# Edits to a minibinder against a DUF971 domain-containing protein

The target was a DUF971 domain-containing protein from Planctomycetia.

Target sequence: MNEDVYPVGLERVDETTVRVQWSDGEEQTLTGEALRNHCPCATCREKRSAPPPDPLELPIVGDSPAVSARAIVSMRPVGNYAYQVTFGDGHDTGIFTFELLRSLKQP

Starting binder sequence: SPPPKRYIARAYNPDGELALQVEAEEGDIQPTKMIFGPDSEAFEDADIYNFEGITAEEIVEAVRRTAEENGFTFELEVEEIN

The predicted pose of the binder on its target:
Amino acid sequence: MNEDVYPVGLERVDETTVRVQWSDGEEQTLTGEALRNHCPCATCREKRSAPPPDPLELPIVGDSPAVSARAIVSMRPVGNYAYQVTFGDGHDTGIFTFELLRSLKQP
Amino acid sequence: SPPPKRYIARAYNPDGELALQVEAEEGDIQPTKMIFGPDSEAFEDADIYNFEGITAEEIVEAVRRTAEENGFTFELEVEEIN
């Protein structure tokens, strides 16, 4: 199979949901929550790998992030291999390669 | 009141191939669908990937302007949504 699978379509379904049409004919639905939780930027990777934060240092998040914080505000293509995603909380440092995006797909 | 409109903007590269099609609807949700073809990277910097604070008409104008700047042909289809 061709290793170079790339988007041939992108649809914003609602505030937190996009749908990608891939060159191999697959359709994938992605949510802002799934993207944000798997953001590959160095800061997010370090947070996922780090020990739990010192309680004195970190604001307490008592509930799940608001839906608006997980909004997908923009998805800008980066070269022929990735999207840069901006979220409703202002986080914009994640470069999501097409390979990474496809790895979030359930079989 | 008049029904909302759906815009279908198409940009063709100099070889006549469809480089980009953007479908945008007026409305609260503002669904946007993009179809990418050859030379669609010409639109990488166009203001069409920002889903908040942009109207369907602004998306269409961004496609038109970018197509013109790159020597592409632009076509627009307008439909009423029932």

All structures and binding changes came from a computational model assessing predicted interfaces, not from measurement.

1. Under I35K and E44I, the predicted interface became far weaker, and the mutant could not be placed reliably on the target. Binder I35, on the third strand, had only grazed target V8 and G9, while binder E44, in a loop, had lain at the fringe of target residues R76 to G79. Such light contacts did not explain so large a loss. The starting design remained the parent sequence.

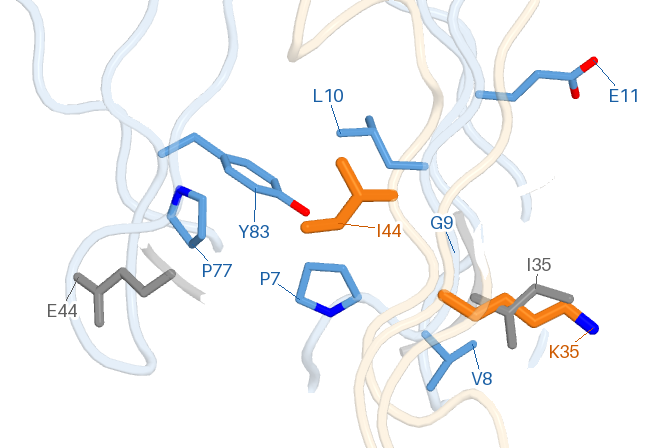
I35K and E44I overlaid on the parent's pose near target V8, G9 and P77, with old side chains gray, new ones orange and target residues blue. Throughout, dashed lines are the polar contacts of just the one model drawn; the text follows the consensus of the predictions, so the two can differ.

2. For T32H with F51D, predicted binding worsened greatly, again with no dependable pose. Binder T32 had paired its backbone with target R12, and the ring of binder F51 had rested against target R12 and I72 to M75. A small, charged aspartate probably suited that largely nonpolar patch poorly, although the histidine may also have contributed. Both edits were dropped.

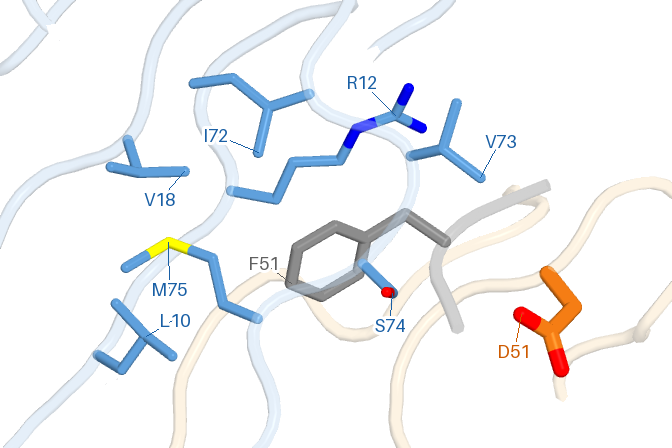
F51D overlaid on the parent's pose, with target R12 and I72 to M75.

3. When T32I and E44A were applied, predicted binding went up. Binder I32 kept the backbone hydrogen bond with target R12, and A44 lay lightly against target R76 and P77. Binder I29 gained a backbone hydrogen bond to target R12 and a contact with D14, while binder M34 lost its packing against target L10. Isoleucine favors strand geometry and may have steadied this segment, but neither edit was tested alone. This mutant became the parent sequence.

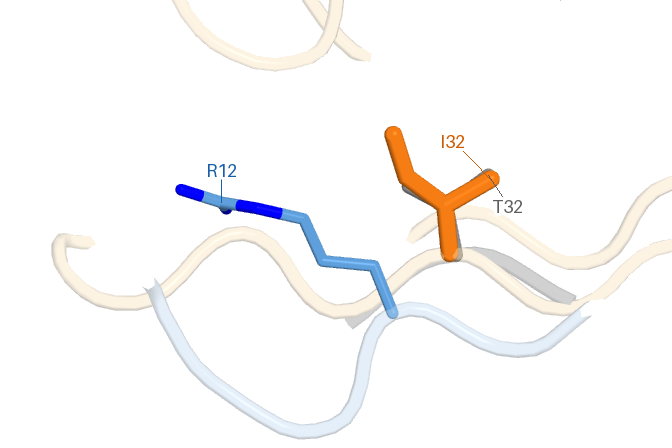
T32I beside target R12.

4. Swapping in A44L and E52D left predicted binding about equal to that of the parent sequence. Binder L44 settled against target P77, and D52 added a salt bridge with target R12 and a backbone hydrogen bond with V73. Binder I29, however, lost its hydrogen bond to target R12, which may have offset those gains. The edits were not kept.

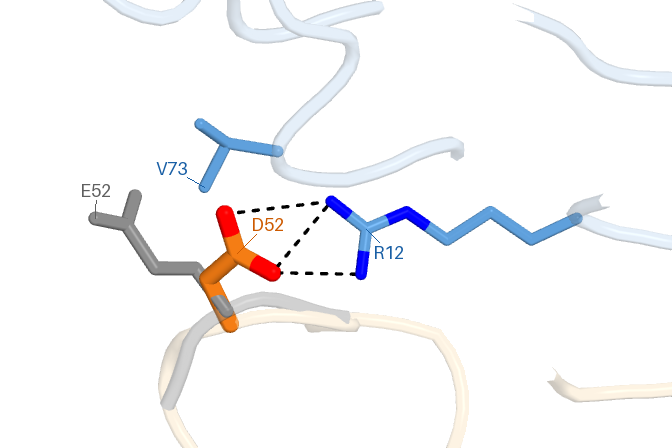
E52D with target R12 and V73.

5. With F36L and Y49F, the modelled interface was weaker. Binder L36 retained the backbone bond with target V8 and reached P7, but no longer covered G9 and L10. Binder F49 kept the backbone bond with target M75 and traded contact with R76 for L10. New contacts elsewhere, including a salt bridge from binder D45 to target R76, did not compensate, and the bond from binder I29 to target R12 was lost. The parent sequence stood.

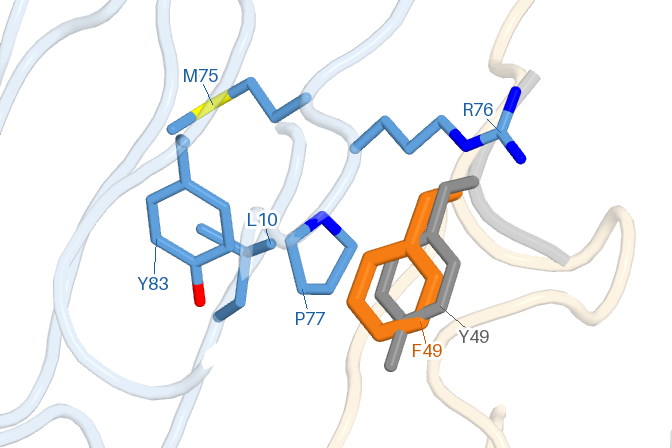
Y49F with target L10, M75, R76 and P77.

6. The pair I32L and E52F worsened predicted binding. Binder L32 still paired with target R12, but the hydrogen bond from binder I29 to that residue disappeared. Binder F52 touched target E15, A71 and I72 as well as V73, so broader contact did not bring improvement. Leucine lacks the β-branch of isoleucine and may have supported the strand less well. Neither edit was retained.

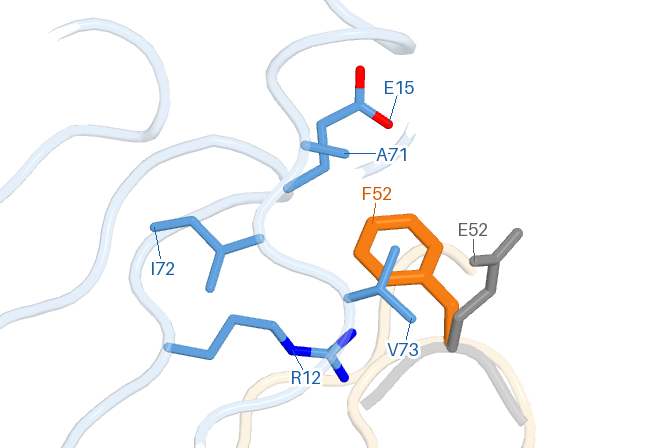
E52F with target E15, A71, I72 and V73.

7. When I32W and N50L were introduced, predicted binding went down. Binder W32 kept the backbone bond and spread over target L10, E11 and R12, while L50, like the asparagine before it, only brushed target V73 and S74. The contacts did not account for the decline, and the mutant was set aside.

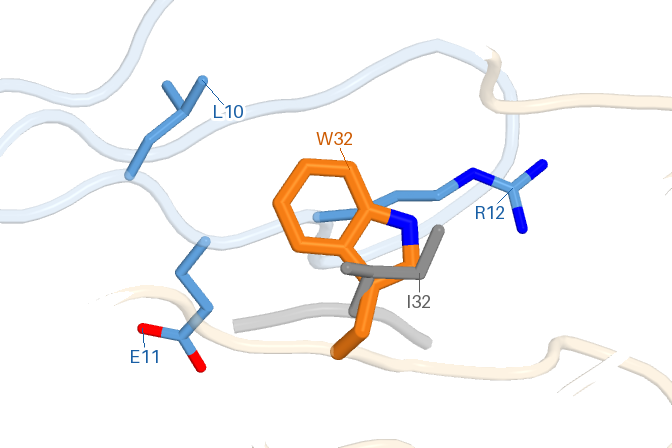
I32W with target L10, E11 and R12.

8. Substituting A44E and F51L gave a far weaker predicted binder. Binder E44, a return to the starting residue, remained peripheral near target P77 and G79. Binder L51 kept the backbone bond with target V73 and added one to R12, but lost packing against I72, V73 and S74. Leucine probably covered too little of the surface that the ring had occupied, though the reversion may have shared the cost. The parent sequence was unchanged.

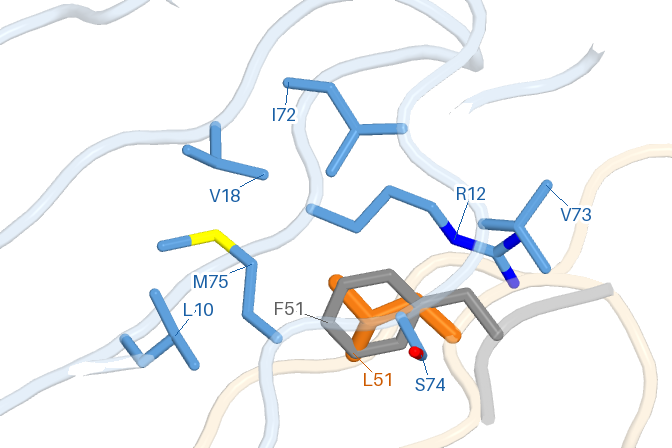
F51L with target R12 and I72 to M75.

9. Under F36L and F51W, the predicted interface was neither clearly stronger nor weaker. Binder L36 again gave up target G9 and L10. Binder W51 left target I72 and S74 but reached L10 and V18, keeping R12, V73 and M75. Binder M34 and Y49 also closed on target L10, while binder I29 lost its contacts. A larger aromatic thus appeared tolerable at position 51 and may have masked a cost of F36L. The edits were not carried forward.

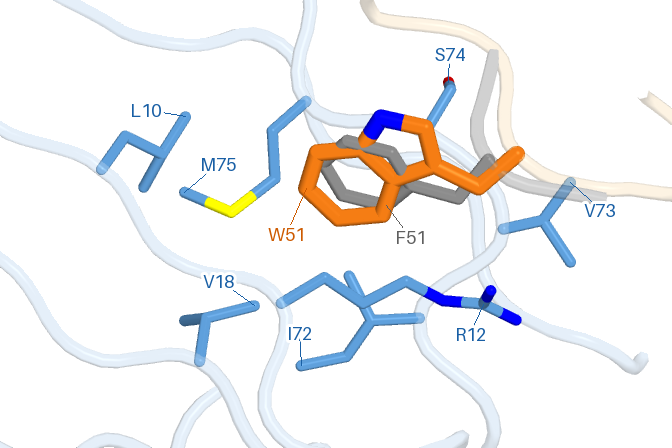
F51W with target L10, R12, V18, V73 and M75.

10. For F36Y with A44N, predicted binding worsened sharply, and no trustworthy complex emerged. Binder F36 had lain across target V8, G9 and L10, whereas A44 had made only marginal contact. The added hydroxyl may have been hard to accommodate on that nonpolar surface, but its effect could not be separated from that of the asparagine. Both edits were discarded.

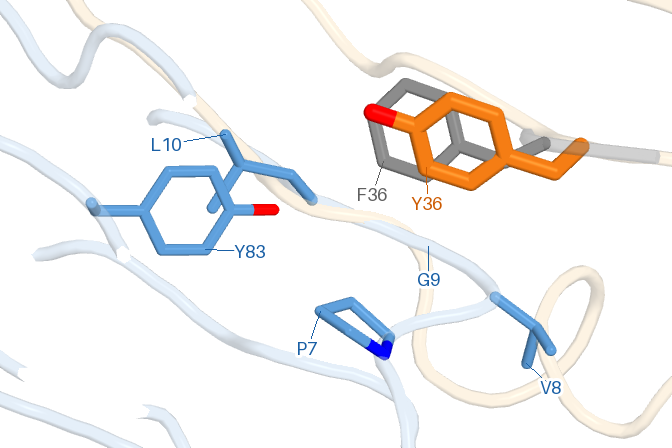
F36Y overlaid on the parent's pose, with target P7 to L10 and Y83.

11. When Q30L and A46R were applied, predicted binding stayed roughly flat. Binder Q30 had made a backbone hydrogen bond to target R12, which L30 merely skimmed. Binder position 46, previously without steady contact, now met target R76, placing two positive charges close together. That repulsion may have cancelled the benefit of added contact, including that of binder Y49 with target L10. The parent sequence was retained.

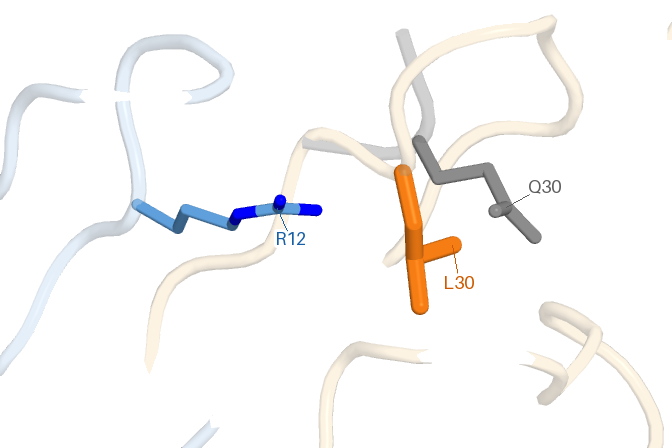
Q30L beside target R12.

12. Swapping in Q30L and I35T produced a stronger predicted binder. This time binder L30 held the backbone bond to target R12, and T35 stayed as loosely associated with target V8 and G9 as isoleucine had been. Binder I32 gained packing against target R12 and binder Y49 against L10, although binder F51 lost target I72 and M75. Threonine plausibly suited a mostly exposed strand position, being polar yet still β-branched, but the gain could not be assigned to it alone. This mutant became the parent sequence.

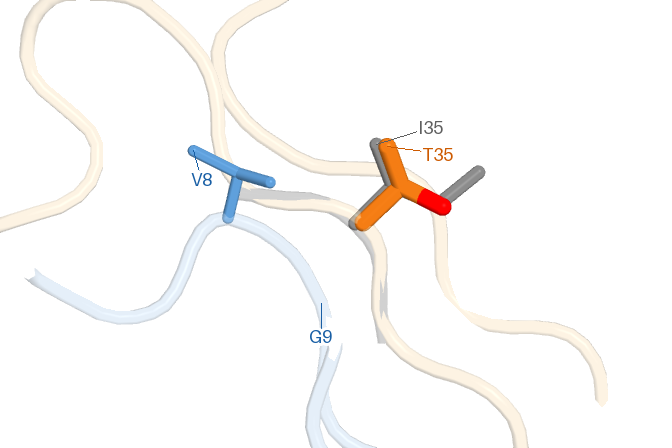
I35T with target V8 and G9.

13. With T35Y and E52Y, the computed interface was weaker. Binder Y35 gained no new contact. Binder Y52 formed a hydrogen bond to target E15 and extended from V73 to V67 and A71, and binder F51 regained target M75. As with E52F, a ring at position 52 enlarged the footprint in a poorer mutant, so the contacts did not explain the outcome. The edits were dropped.

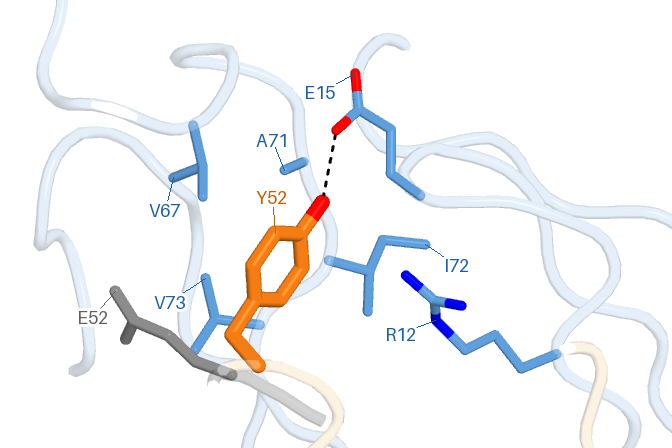
E52Y with target E15, V67, A71 and V73.

14. The pair P3M and E52R improved predicted binding. Binder position 3 had no lasting contact with the target before or after, and R52 rested against target V73 as glutamate had. In the starting design, E52 had been near the like-charged target E15, so reversing the charge may have helped. No new salt bridge appeared, however, and an indirect effect of P3M remained possible. This mutant became the parent sequence.

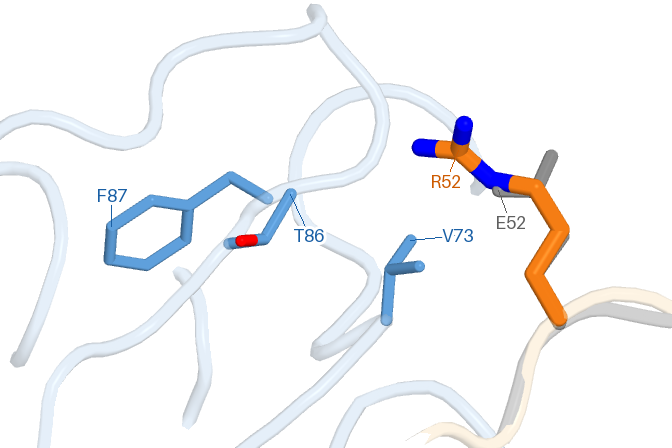
E52R with target V73, T86 and F87.

15. When I32A and A44V were introduced, predicted binding fell. Binder A32 preserved the backbone bond with target R12 but no longer packed against it, while V44 moved into contact with target P77. Binder I29 lost its bond to target R12, and binder Y49 lost target L10. Alanine was probably too small to support this end of the strand. Neither edit was kept.

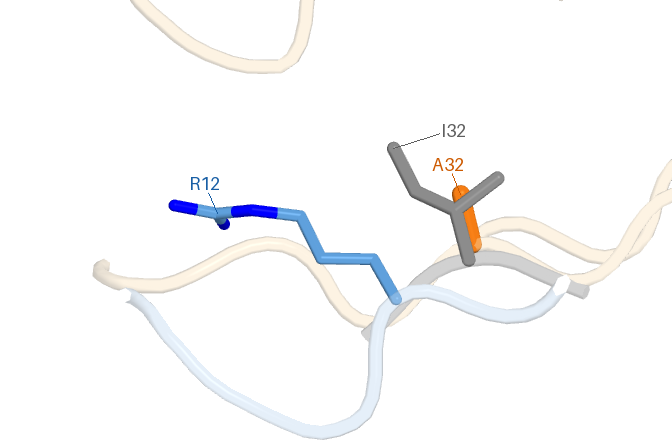
I32A beside target R12.

16. Substituting I29D and L30D gave a weaker predicted binder. Binder D29 kept the backbone bond to target R12 but lost contact with D14, and D30 lost its own bond to R12. Neither aspartate formed a salt bridge, and their charge may have been unwelcome near target D14. Binder R52 gained a backbone bond with target V73, but binder Y49 and F51 lost target L10 and S74, respectively. The parent sequence stood.

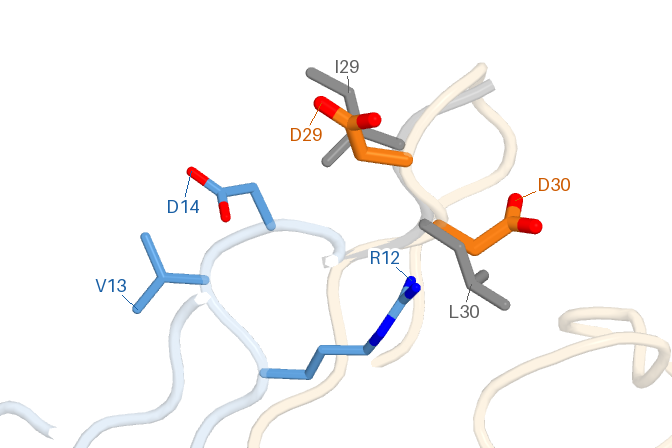
I29D and L30D with target R12, V13 and D14.

17. Under F36I and F51I, the predicted interface became far weaker. Both isoleucines kept their backbone bonds, but binder I36 lost target P7 and L10, and binder I51 lost target I72 and S74. Binder I29 and L30 also lost their bonds to target R12. The smaller side chains apparently could not replace the broad surfaces of the rings, and the edits were not retained.

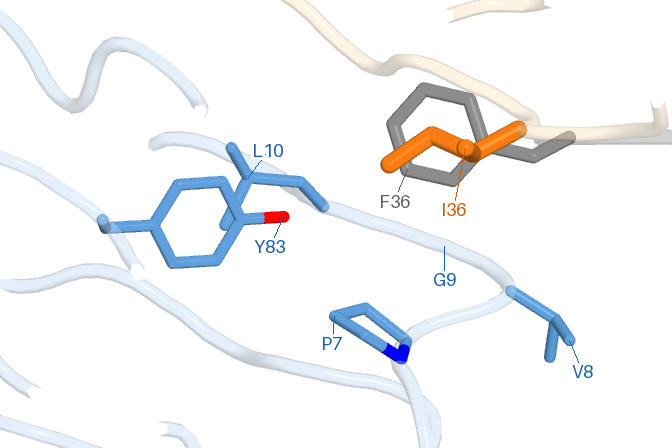
F36I with target P7 to L10 and Y83.

The best design was mutant 14, which carried P3M, Q30L, T32I, I35T, E44A and E52R. Its interface was modelled with confidence, and its predicted binding was far better than that of the starting design.

Final binder sequence: SPMPKRYIARAYNPDGELALQVEAEEGDILPIKMTFGPDSEAFADADIYNFRGITAEEIVEAVRRTAEENGFTFELEVEEIN

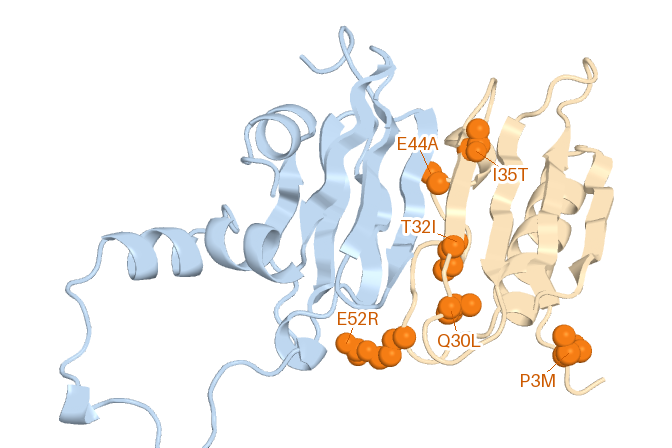
The final complex, with the target pale blue, the binder pale orange and side chains that differ from the start as orange spheres.

Overall, the predictions favored a binder that made backbone hydrogen bonds along two target strands. Binder I32, M34 and F36 paired with target R12, L10 and V8, while binder Y49 and F51 paired with target M75 and V73. The backbones of binder I29 and L30 further held target R12.

Aromatic side chains were favored over this framework: phenylalanine at binder position 36, tyrosine at 49, and phenylalanine or possibly tryptophan at 51. Isoleucine was preferred at binder position 32, with nonpolar residues at 29 and 30. At the margins, the best design had threonine at 35, alanine at 44 and arginine at 52. Because edits came in pairs, each preference was an inference.

The predictions disfavored aliphatic or acidic residues at binder position 51, tyrosine at 36, aromatics at 52, paired aspartates at 29 and 30, and replacement of I32. Added contacts at the edge of the site, even salt bridges, did not by themselves signal stronger predicted binding.